User: The target is a DUF1870 domain-containing protein from Gilliamella.

Target sequence: MTNIELKALRRLFFLDVADAATYIGKCSKRAWQYWESGSRKISDDVINIMNKLKEERTELLLLLQTDNLFSNLVYSRLIDSVKAELYSKGFIDKIIY

Starting antibody Fv, with heavy (HC) and light (LC) chains each numbered sequentially: VH: EVQLQQSGAELVRPGSSVKISCKGSGYFGVLYVINWVKQRPGQGLEWIGQIDPEDGKTNYNGKFKGKATLTADKSSSTAYMQLSSLTSEDSAVYFCASSRPSRLRGMEFWGQGTSVTVSS VL: DIVLTQSPASLTVSLGQRATISCRASESLSKNGLNLLHWYQQKPGQPPKLLIYRASILESGIPARFSGSGSRTDFTLTINPVEADDVATYYCQQSRSRPFTFGGGTKLEIK

Modelled complex:
Amino acid sequence: MTNIELKALRRLFFLDVADAATYIGKCSKRAWQYWESGSRKISDDVINIMNKLKEERTELLLLLQTDNLFSNLVYSRLIDSVKAELYSKGFIDKIIY
Amino acid sequence: EVQLQQSGAELVRPGSSVKISCKGSGYFGVLYVINWVKQRPGQGLEWIGQIDPEDGKTNYNGKFKGKATLTADKSSSTAYMQLSSLTSEDSAVYFCASSRPSRLRGMEFWGQGTSVTVSS
Amino acid sequence: DIVLTQSPASLTVSLGQRATISCRASESLSKNGLNLLHWYQQKPGQPPKLLIYRASILESGIPARFSGSGSRTDFTLTINPVEADDVATYYCQQSRSRPFTFGGGTKLEIK
Repeated sequence: MTNIELKALRRLFFLDVADAATYIGKCSKRAWQYWESGSRKISDDVINIMNKLKEERTELLLLLQTDNLFSNLVYSRLIDSVKAELYSKGFIDKIIY
Repeated sequence: EVQLQQSGAELVRPGSSVKISCKGSGYFGVLYVINWVKQRPGQGLEWIGQIDPEDGKTNYNGKFKGKATLTADKSSSTAYMQLSSLTSEDSAVYFCASSRPSRLRGMEFWGQGTSVTVSS
Repeated sequence: DIVLTQSPASLTVSLGQRATISCRASESLSKNGLNLLHWYQQKPGQPPKLLIYRASILESGIPARFSGSGSRTDFTLTINPVEADDVATYYCQQSRSRPFTFGGGTKLEIK
């Protein structure tokens, strides 16, 4: 995973740097910024969770709707990202139910 | 890798309570919820409920409402299940298992199980 | 609650043969074309181990001799060829509706 890919995935998941650092990186905002700039090697743990989130997002798109029984910050942002993509593709009735 | 370590076997008296722990390692609480599953010999597997360790939100099988109480401590990466008003019907092995928050996947990682024996 | 009925309750096969285990649901497990049915292996004294999710997708690290098929209400787990390590009880589980439910299990033995 490159620094460019890390930044692109974070934005795709509707996460700002502070939230990504806190909930995914378990690090400071500054440490996350070093990864995105390419100044430091991205943690293997972060690469793994970002790839898992990408996989989960793809699977939620397959359902064309979400079962929002759990609302931790990262998961709720993932759901918002899915809803935005469904809206842009014209699946408005799937977004609402 | 997610690994789940459960507390040891319990021998308890009828009418008492027991609290079982499930300690996670790796990425605990961000992408996973903790499920609890009961297994009695000859009875198969029963889903008790699940908890999101990040915010403590729970979903229970209605059969276990009032019997089981699920909690979590995010700082120690530990989920708990308390069983109350114990009877012989509660004698079983209890598993914790992690799954994705969505319904798209099965239970990917399992604790080793905790045997609870209720005897008079 | 969705009832899952497994058949047979027990199955004896020779090494190298094909084993076939059935799971039937009391209502459709399909949502948007996805079958929310999962298969587990459990050996004595061990927790269940996920084999297959969404009816047919092999979990990482599971040998290719395990496969799943079916849709809606009728599902099959196939083990081909059966090896000695496959002696276990197999469970199906649905995640289509809460509460999640399991089949009664199928015990596989080798003669």

Reply: All structures and effects on binding here are computed predictions rather than measurements.

User: What does HC Arg103Asn do?

Reply: It scores above the start and becomes the running best. In CDR-H3, Arg103 forms a salt bridge with target Asp67, while Asn has no lasting contact. LC Lys31 gains a hydrogen bond to target Gln65, but HC Tyr27 leaves target Ile24, so the contacts don't clearly explain the gain.

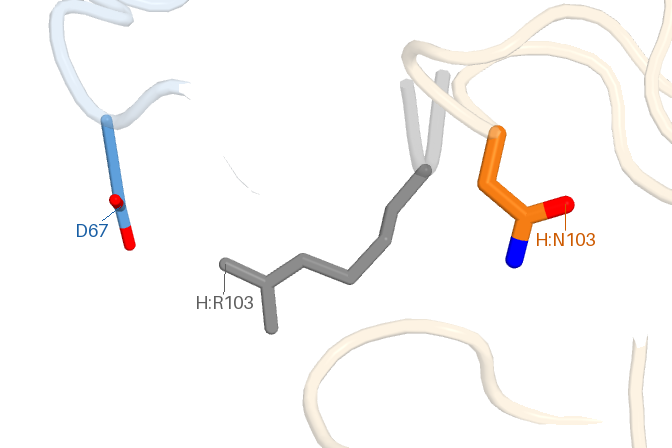
HC Arg103Asn near target Asp67, with the old side chain gray, the new one orange and target residues blue. The close-ups each come from a single predicted structure, whose polar contacts are dashed; the description keeps to bonds found in a majority of the models.

User: And HC Arg105Asp?

Reply: This variant scores far below the running best, and no reliable binding arrangement emerges. Arg105 pairs with target Glu59, so Asp probably replaces attraction with repulsion on an acidic helix.

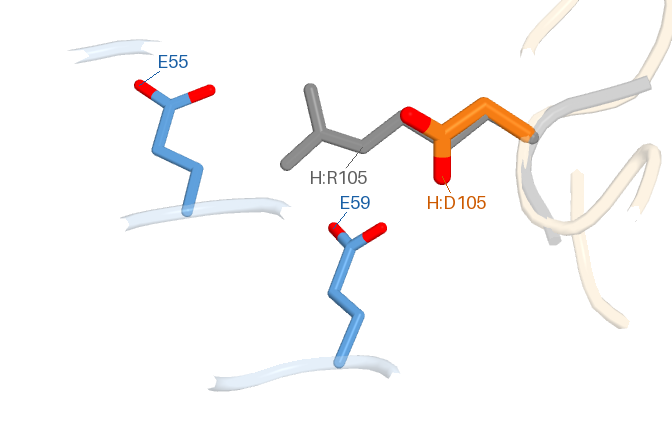
HC Arg105Asp, overlaid on the earlier pose, with target Glu55 and Glu59.

User: What about HC Asp52Asn, in CDR-H2?

Reply: It also scores far below, with its placement uncertain. Asp52 rests against target Phe70. Asn is similar in size, so charge or hydrogen bonding may matter, though that contact doesn't show why.

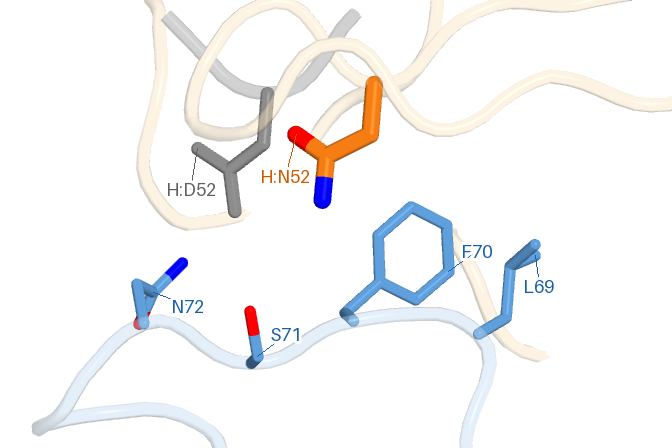
HC Asp52Asn beside target Phe70, Ser71 and Asn72.

User: How does HC Leu31Ile fare?

Reply: It scores above the running best and is carried forward. In CDR-H1, Leu touches target Lys52, while Ile also reaches Ile49 and Leu53, and neighboring HC Tyr32 gains a hydrogen bond to Lys52. The earlier branch of Ile may fit this hydrophobic helix face better.

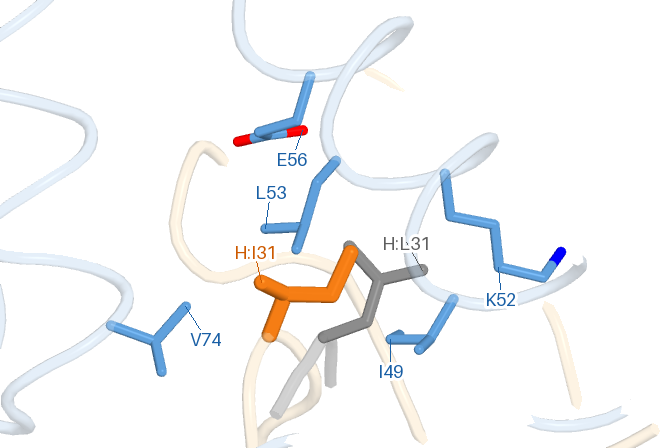
HC Leu31Ile among target Ile49, Lys52 and Leu53.

User: What happens with HC Gly26Arg?

Reply: It scores about level, so the running best stands. Gly has no stable contact, whereas Arg forms a salt bridge with target Asp45. HC Val30 loses target Ile49, perhaps offsetting that.

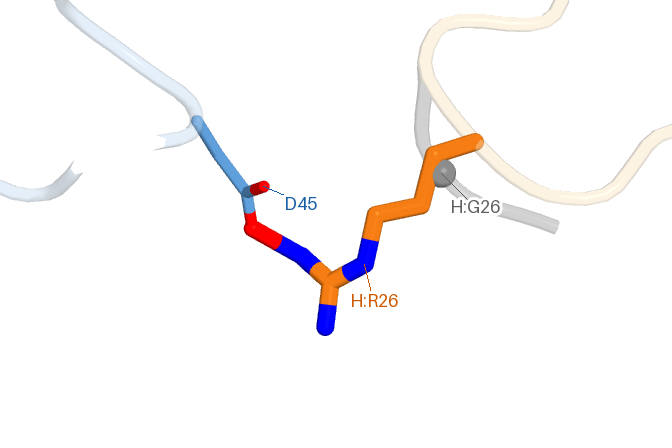
HC Gly26Arg with target Asp45.

User: And LC Lys31Leu, in CDR-L1?

Reply: That scores below the running best. Leu keeps the contact with target Leu63 but cannot hydrogen-bond to Gln65 as Lys does, and HC Tyr32 loses target Lys52. A polar tip seems useful here.

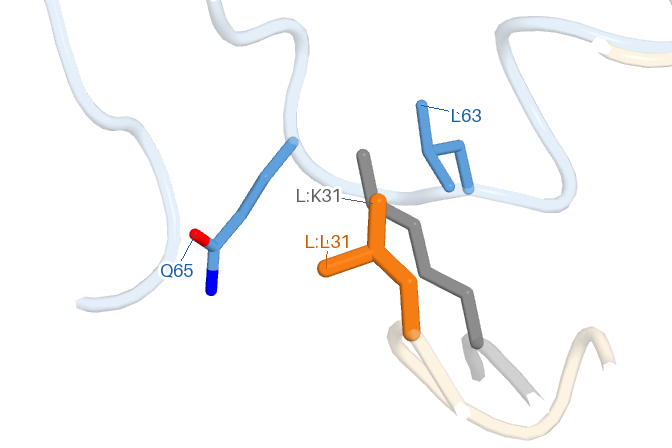
LC Lys31Leu near target Leu63 and Gln65.

User: What about its neighbor, LC Asn32Met?

Reply: The variant scores roughly even and is not kept. Asn hydrogen-bonds to the backbone of target Leu63, while Met lies against Leu63 and Leu64. The added nonpolar contact may compensate for the missing bond.

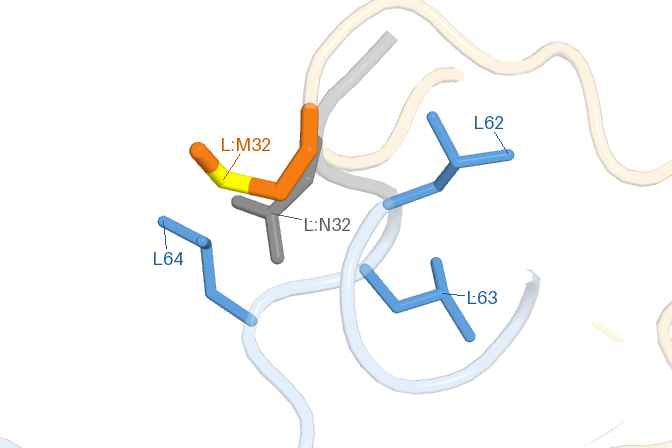
LC Asn32Met with target Leu62, Leu63 and Leu64.

User: What comes of HC Tyr27Phe/Asp52Ala/Pro101Ala/Arg105Gly?

Reply: It scores far below the running best and cannot be placed reliably. The swaps remove side chains that hydrogen-bond to target Ile24 and Asn72, the proline against Phe70 and Tyr75, and the arginine bridging Glu55 and Glu59. No single swap can be blamed.

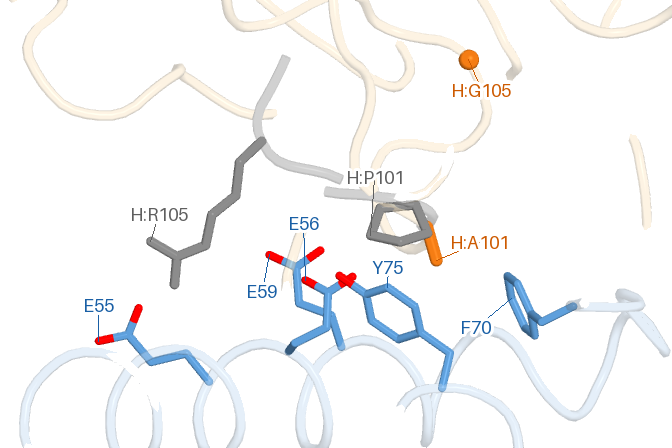
HC Pro101Ala/Arg105Gly with target Glu55, Glu59, Phe70 and Tyr75.

User: And HC Gly26Arg/Tyr27Met/Ile51Gly/Leu104His?

Reply: This set scores far above the running best and takes its place. Arg26 pairs with target Asp45 and takes over Tyr27's hydrogen bond to the Ile24 backbone, while Met27 settles along target Asn48, Ile49 and Lys52. Gly51 only grazes target Phe70, where Ile had no regular contact. His104 keeps Leu's contacts with target Glu59 and Leu63 and adds a hydrogen bond to Glu56. Gly26Arg alone made little difference, and this variant cannot apportion the credit.

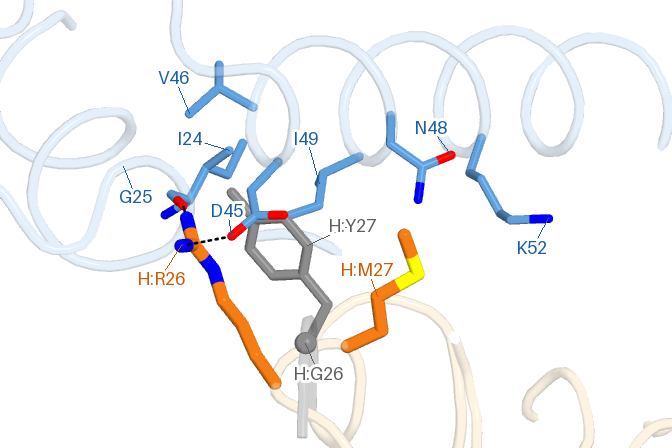
HC Gly26Arg/Tyr27Met near target Ile24, Asp45, Asn48, Ile49 and Lys52.

User: How about HC Met27Gln/Val33Arg/Gln50Leu with LC Lys31Ile?

Reply: Together they score far below the running best. Of Met's partners, Gln27 keeps only target Ile49. Arg33 trades Val's nonpolar contact with target Phe70 for a bond to its backbone, while Leu50 still touches Phe70. LC Ile31 lies against target Gln65 and Thr66 without Lys's hydrogen bond, and HC Asp55 loses target Ser71. Any of these changes could contribute.

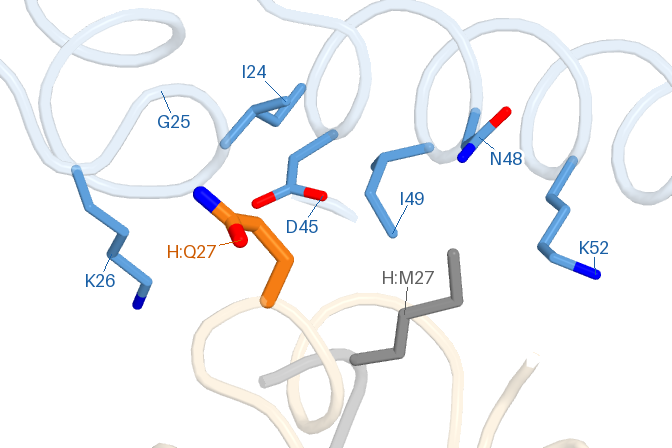
HC Met27Gln near target Asn48, Ile49 and Lys52.

User: What does HC Arg105Trp do?

Reply: It scores far below, leaving no dependable model of the complex. Trp is bulky and cannot replace Arg's salt bridges to target Glu55 and Glu59. Together with the Asp result, this suggests the position needs positive charge.

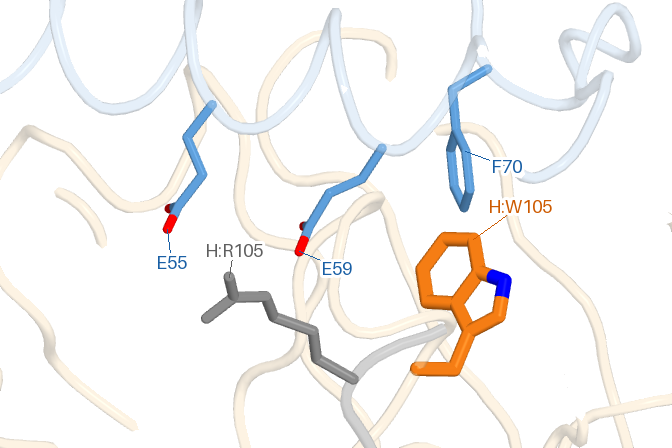
HC Arg105Trp, overlaid on the earlier pose, with target Glu55 and Glu59.

User: And reverting with HC His104Leu?

Reply: The reversion scores far below the running best. Leu still meets target Glu59 and Leu63 but loses Glu56, even though HC Ser102 picks up a bond to that residue. This isolates His104 as important in this design, probably because its ring both fits against the helix and donates a hydrogen bond.

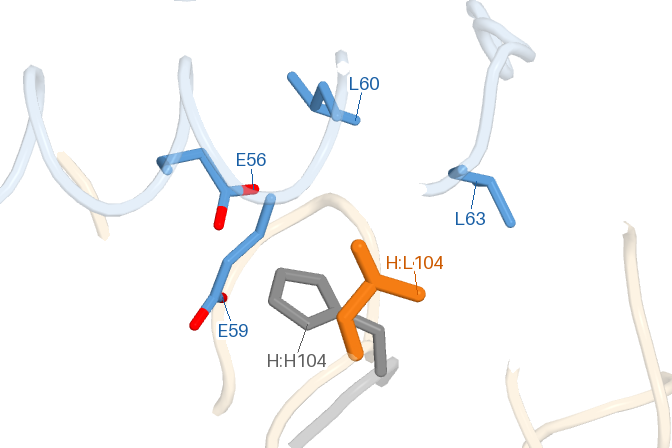
HC His104Leu with target Glu56, Glu59 and Leu63.

User: What about HC Tyr32Val/Asp52Pro/Arg100Pro with LC Asn32Val?

Reply: The combination scores far below the running best. HC Val32 loses Tyr's faint touch on target Lys52, and Pro52 gives up target Phe70 and Asn72. Pro100 still meets target Glu56 but lacks Arg's salt bridges to it and Glu55. LC Val32 contacts target Leu63 and Leu64 without Asn's bond to the Leu62 backbone. The polar losses are plausible causes, but they cannot be separated.

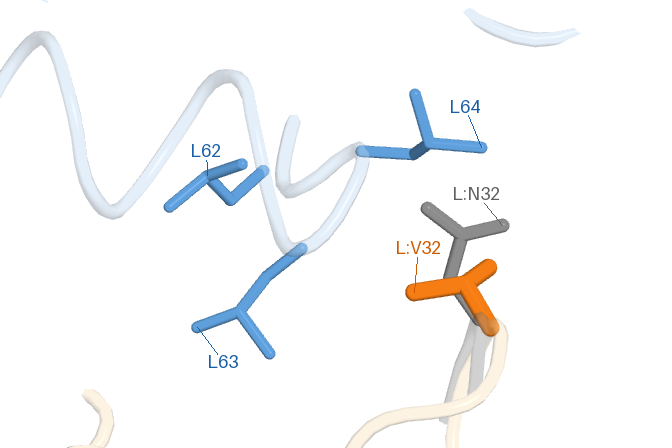
LC Asn32Val beside target Leu62, Leu63 and Leu64.

User: How does HC Pro101Ala do alone?

Reply: It scores far below the running best. Pro sits against target Phe70 and Tyr75, and Ala retains only Tyr75. Proline's ring may both fit these aromatics and hold CDR-H3 in shape.

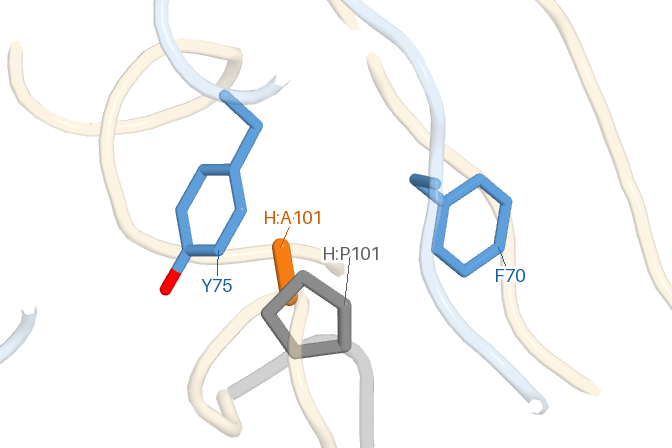
HC Pro101Ala with target Phe70 and Tyr75.

User: And HC Pro101Thr?

Reply: Thr scores far below as well, despite touching both target Phe70 and Tyr75. The contacts don't explain this, which points toward proline's particular shape or backbone restraint.

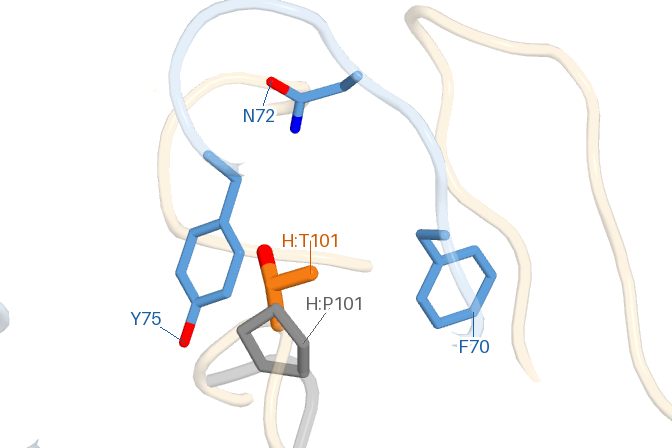
HC Pro101Thr near target Phe70, Asn72 and Tyr75.

User: What happens with HC Tyr32His/Arg100Lys/Pro101Val and LC Arg98Lys?

Reply: This variant scores far below the running best. Lys100 keeps the salt bridge to target Glu56 but not Glu55. HC His32 and LC Lys98 lose their predecessors' contacts with target Lys52 and Leu69, respectively. Val101 still meets target Phe70 and Tyr75. Losing proline fits the earlier drops, though its share here is unknown.

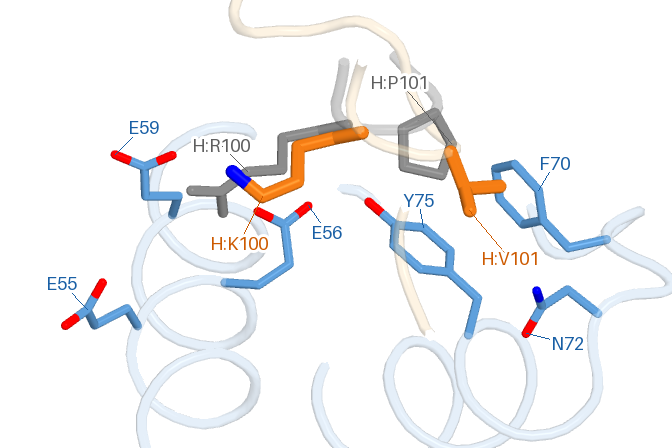
HC Arg100Lys/Pro101Val with target Glu55, Glu56, Phe70 and Tyr75.

User: Which design is best overall?

Reply: The one carrying HC Gly26Arg/Tyr27Met/Leu31Ile/Ile51Gly/Arg103Asn/Leu104His. It scores far above the start, with moderate confidence in its predicted interface.

Final sequence: VH: EVQLQQSGAELVRPGSSVKISCKGSRMFGVIYVINWVKQRPGQGLEWIGQGDPEDGKTNYNGKFKGKATLTADKSSSTAYMQLSSLTSEDSAVYFCASSRPSNHRGMEFWGQGTSVTVSS VL: DIVLTQSPASLTVSLGQRATISCRASESLSKNGLNLLHWYQQKPGQPPKLLIYRASILESGIPARFSGSGSRTDFTLTINPVEADDVATYYCQQSRSRPFTFGGGTKLEIK

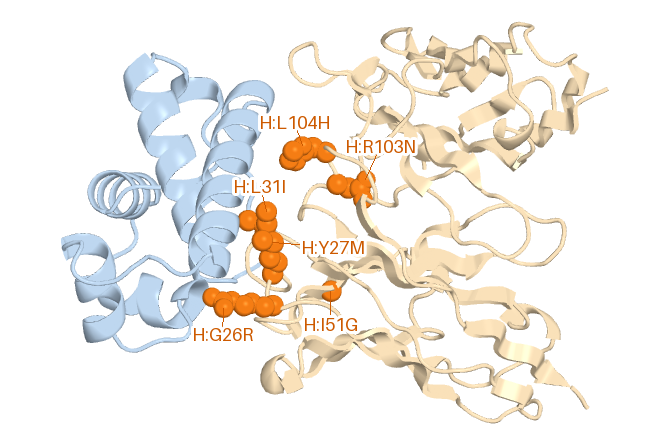
The whole final complex, with the target pale blue, the binder pale orange and changed side chains as orange spheres.

User: What does this target want from a binder?

Reply: The predictions favor positive charge and hydrogen-bond donors facing target Glu55, Glu56 and Glu59, supplied by HC Arg105, His104 and Arg100 and by LC Arg54. The first two have direct support from single swaps. They also favor proline at HC 101 against target Phe70 and Tyr75, and Asp at HC 52 beside Phe70 and Asn72.

The helix face around target Ile49 and Leu53 appears to suit nonpolar side chains such as HC Ile31 and, less certainly, Met27. A polar tip at LC 31 suits target Gln65, while LC 32 tolerates Asn or Met.

The predictions argue against acidic or bulky neutral residues at HC 105, Leu at HC 104 or LC 31, and replacing HC Pro101 or Asp52. They also caution against chasing salt bridges for their own sake, since adding one to target Asp45 does little alone and the design improves when HC 103 gives up its bridge to Asp67.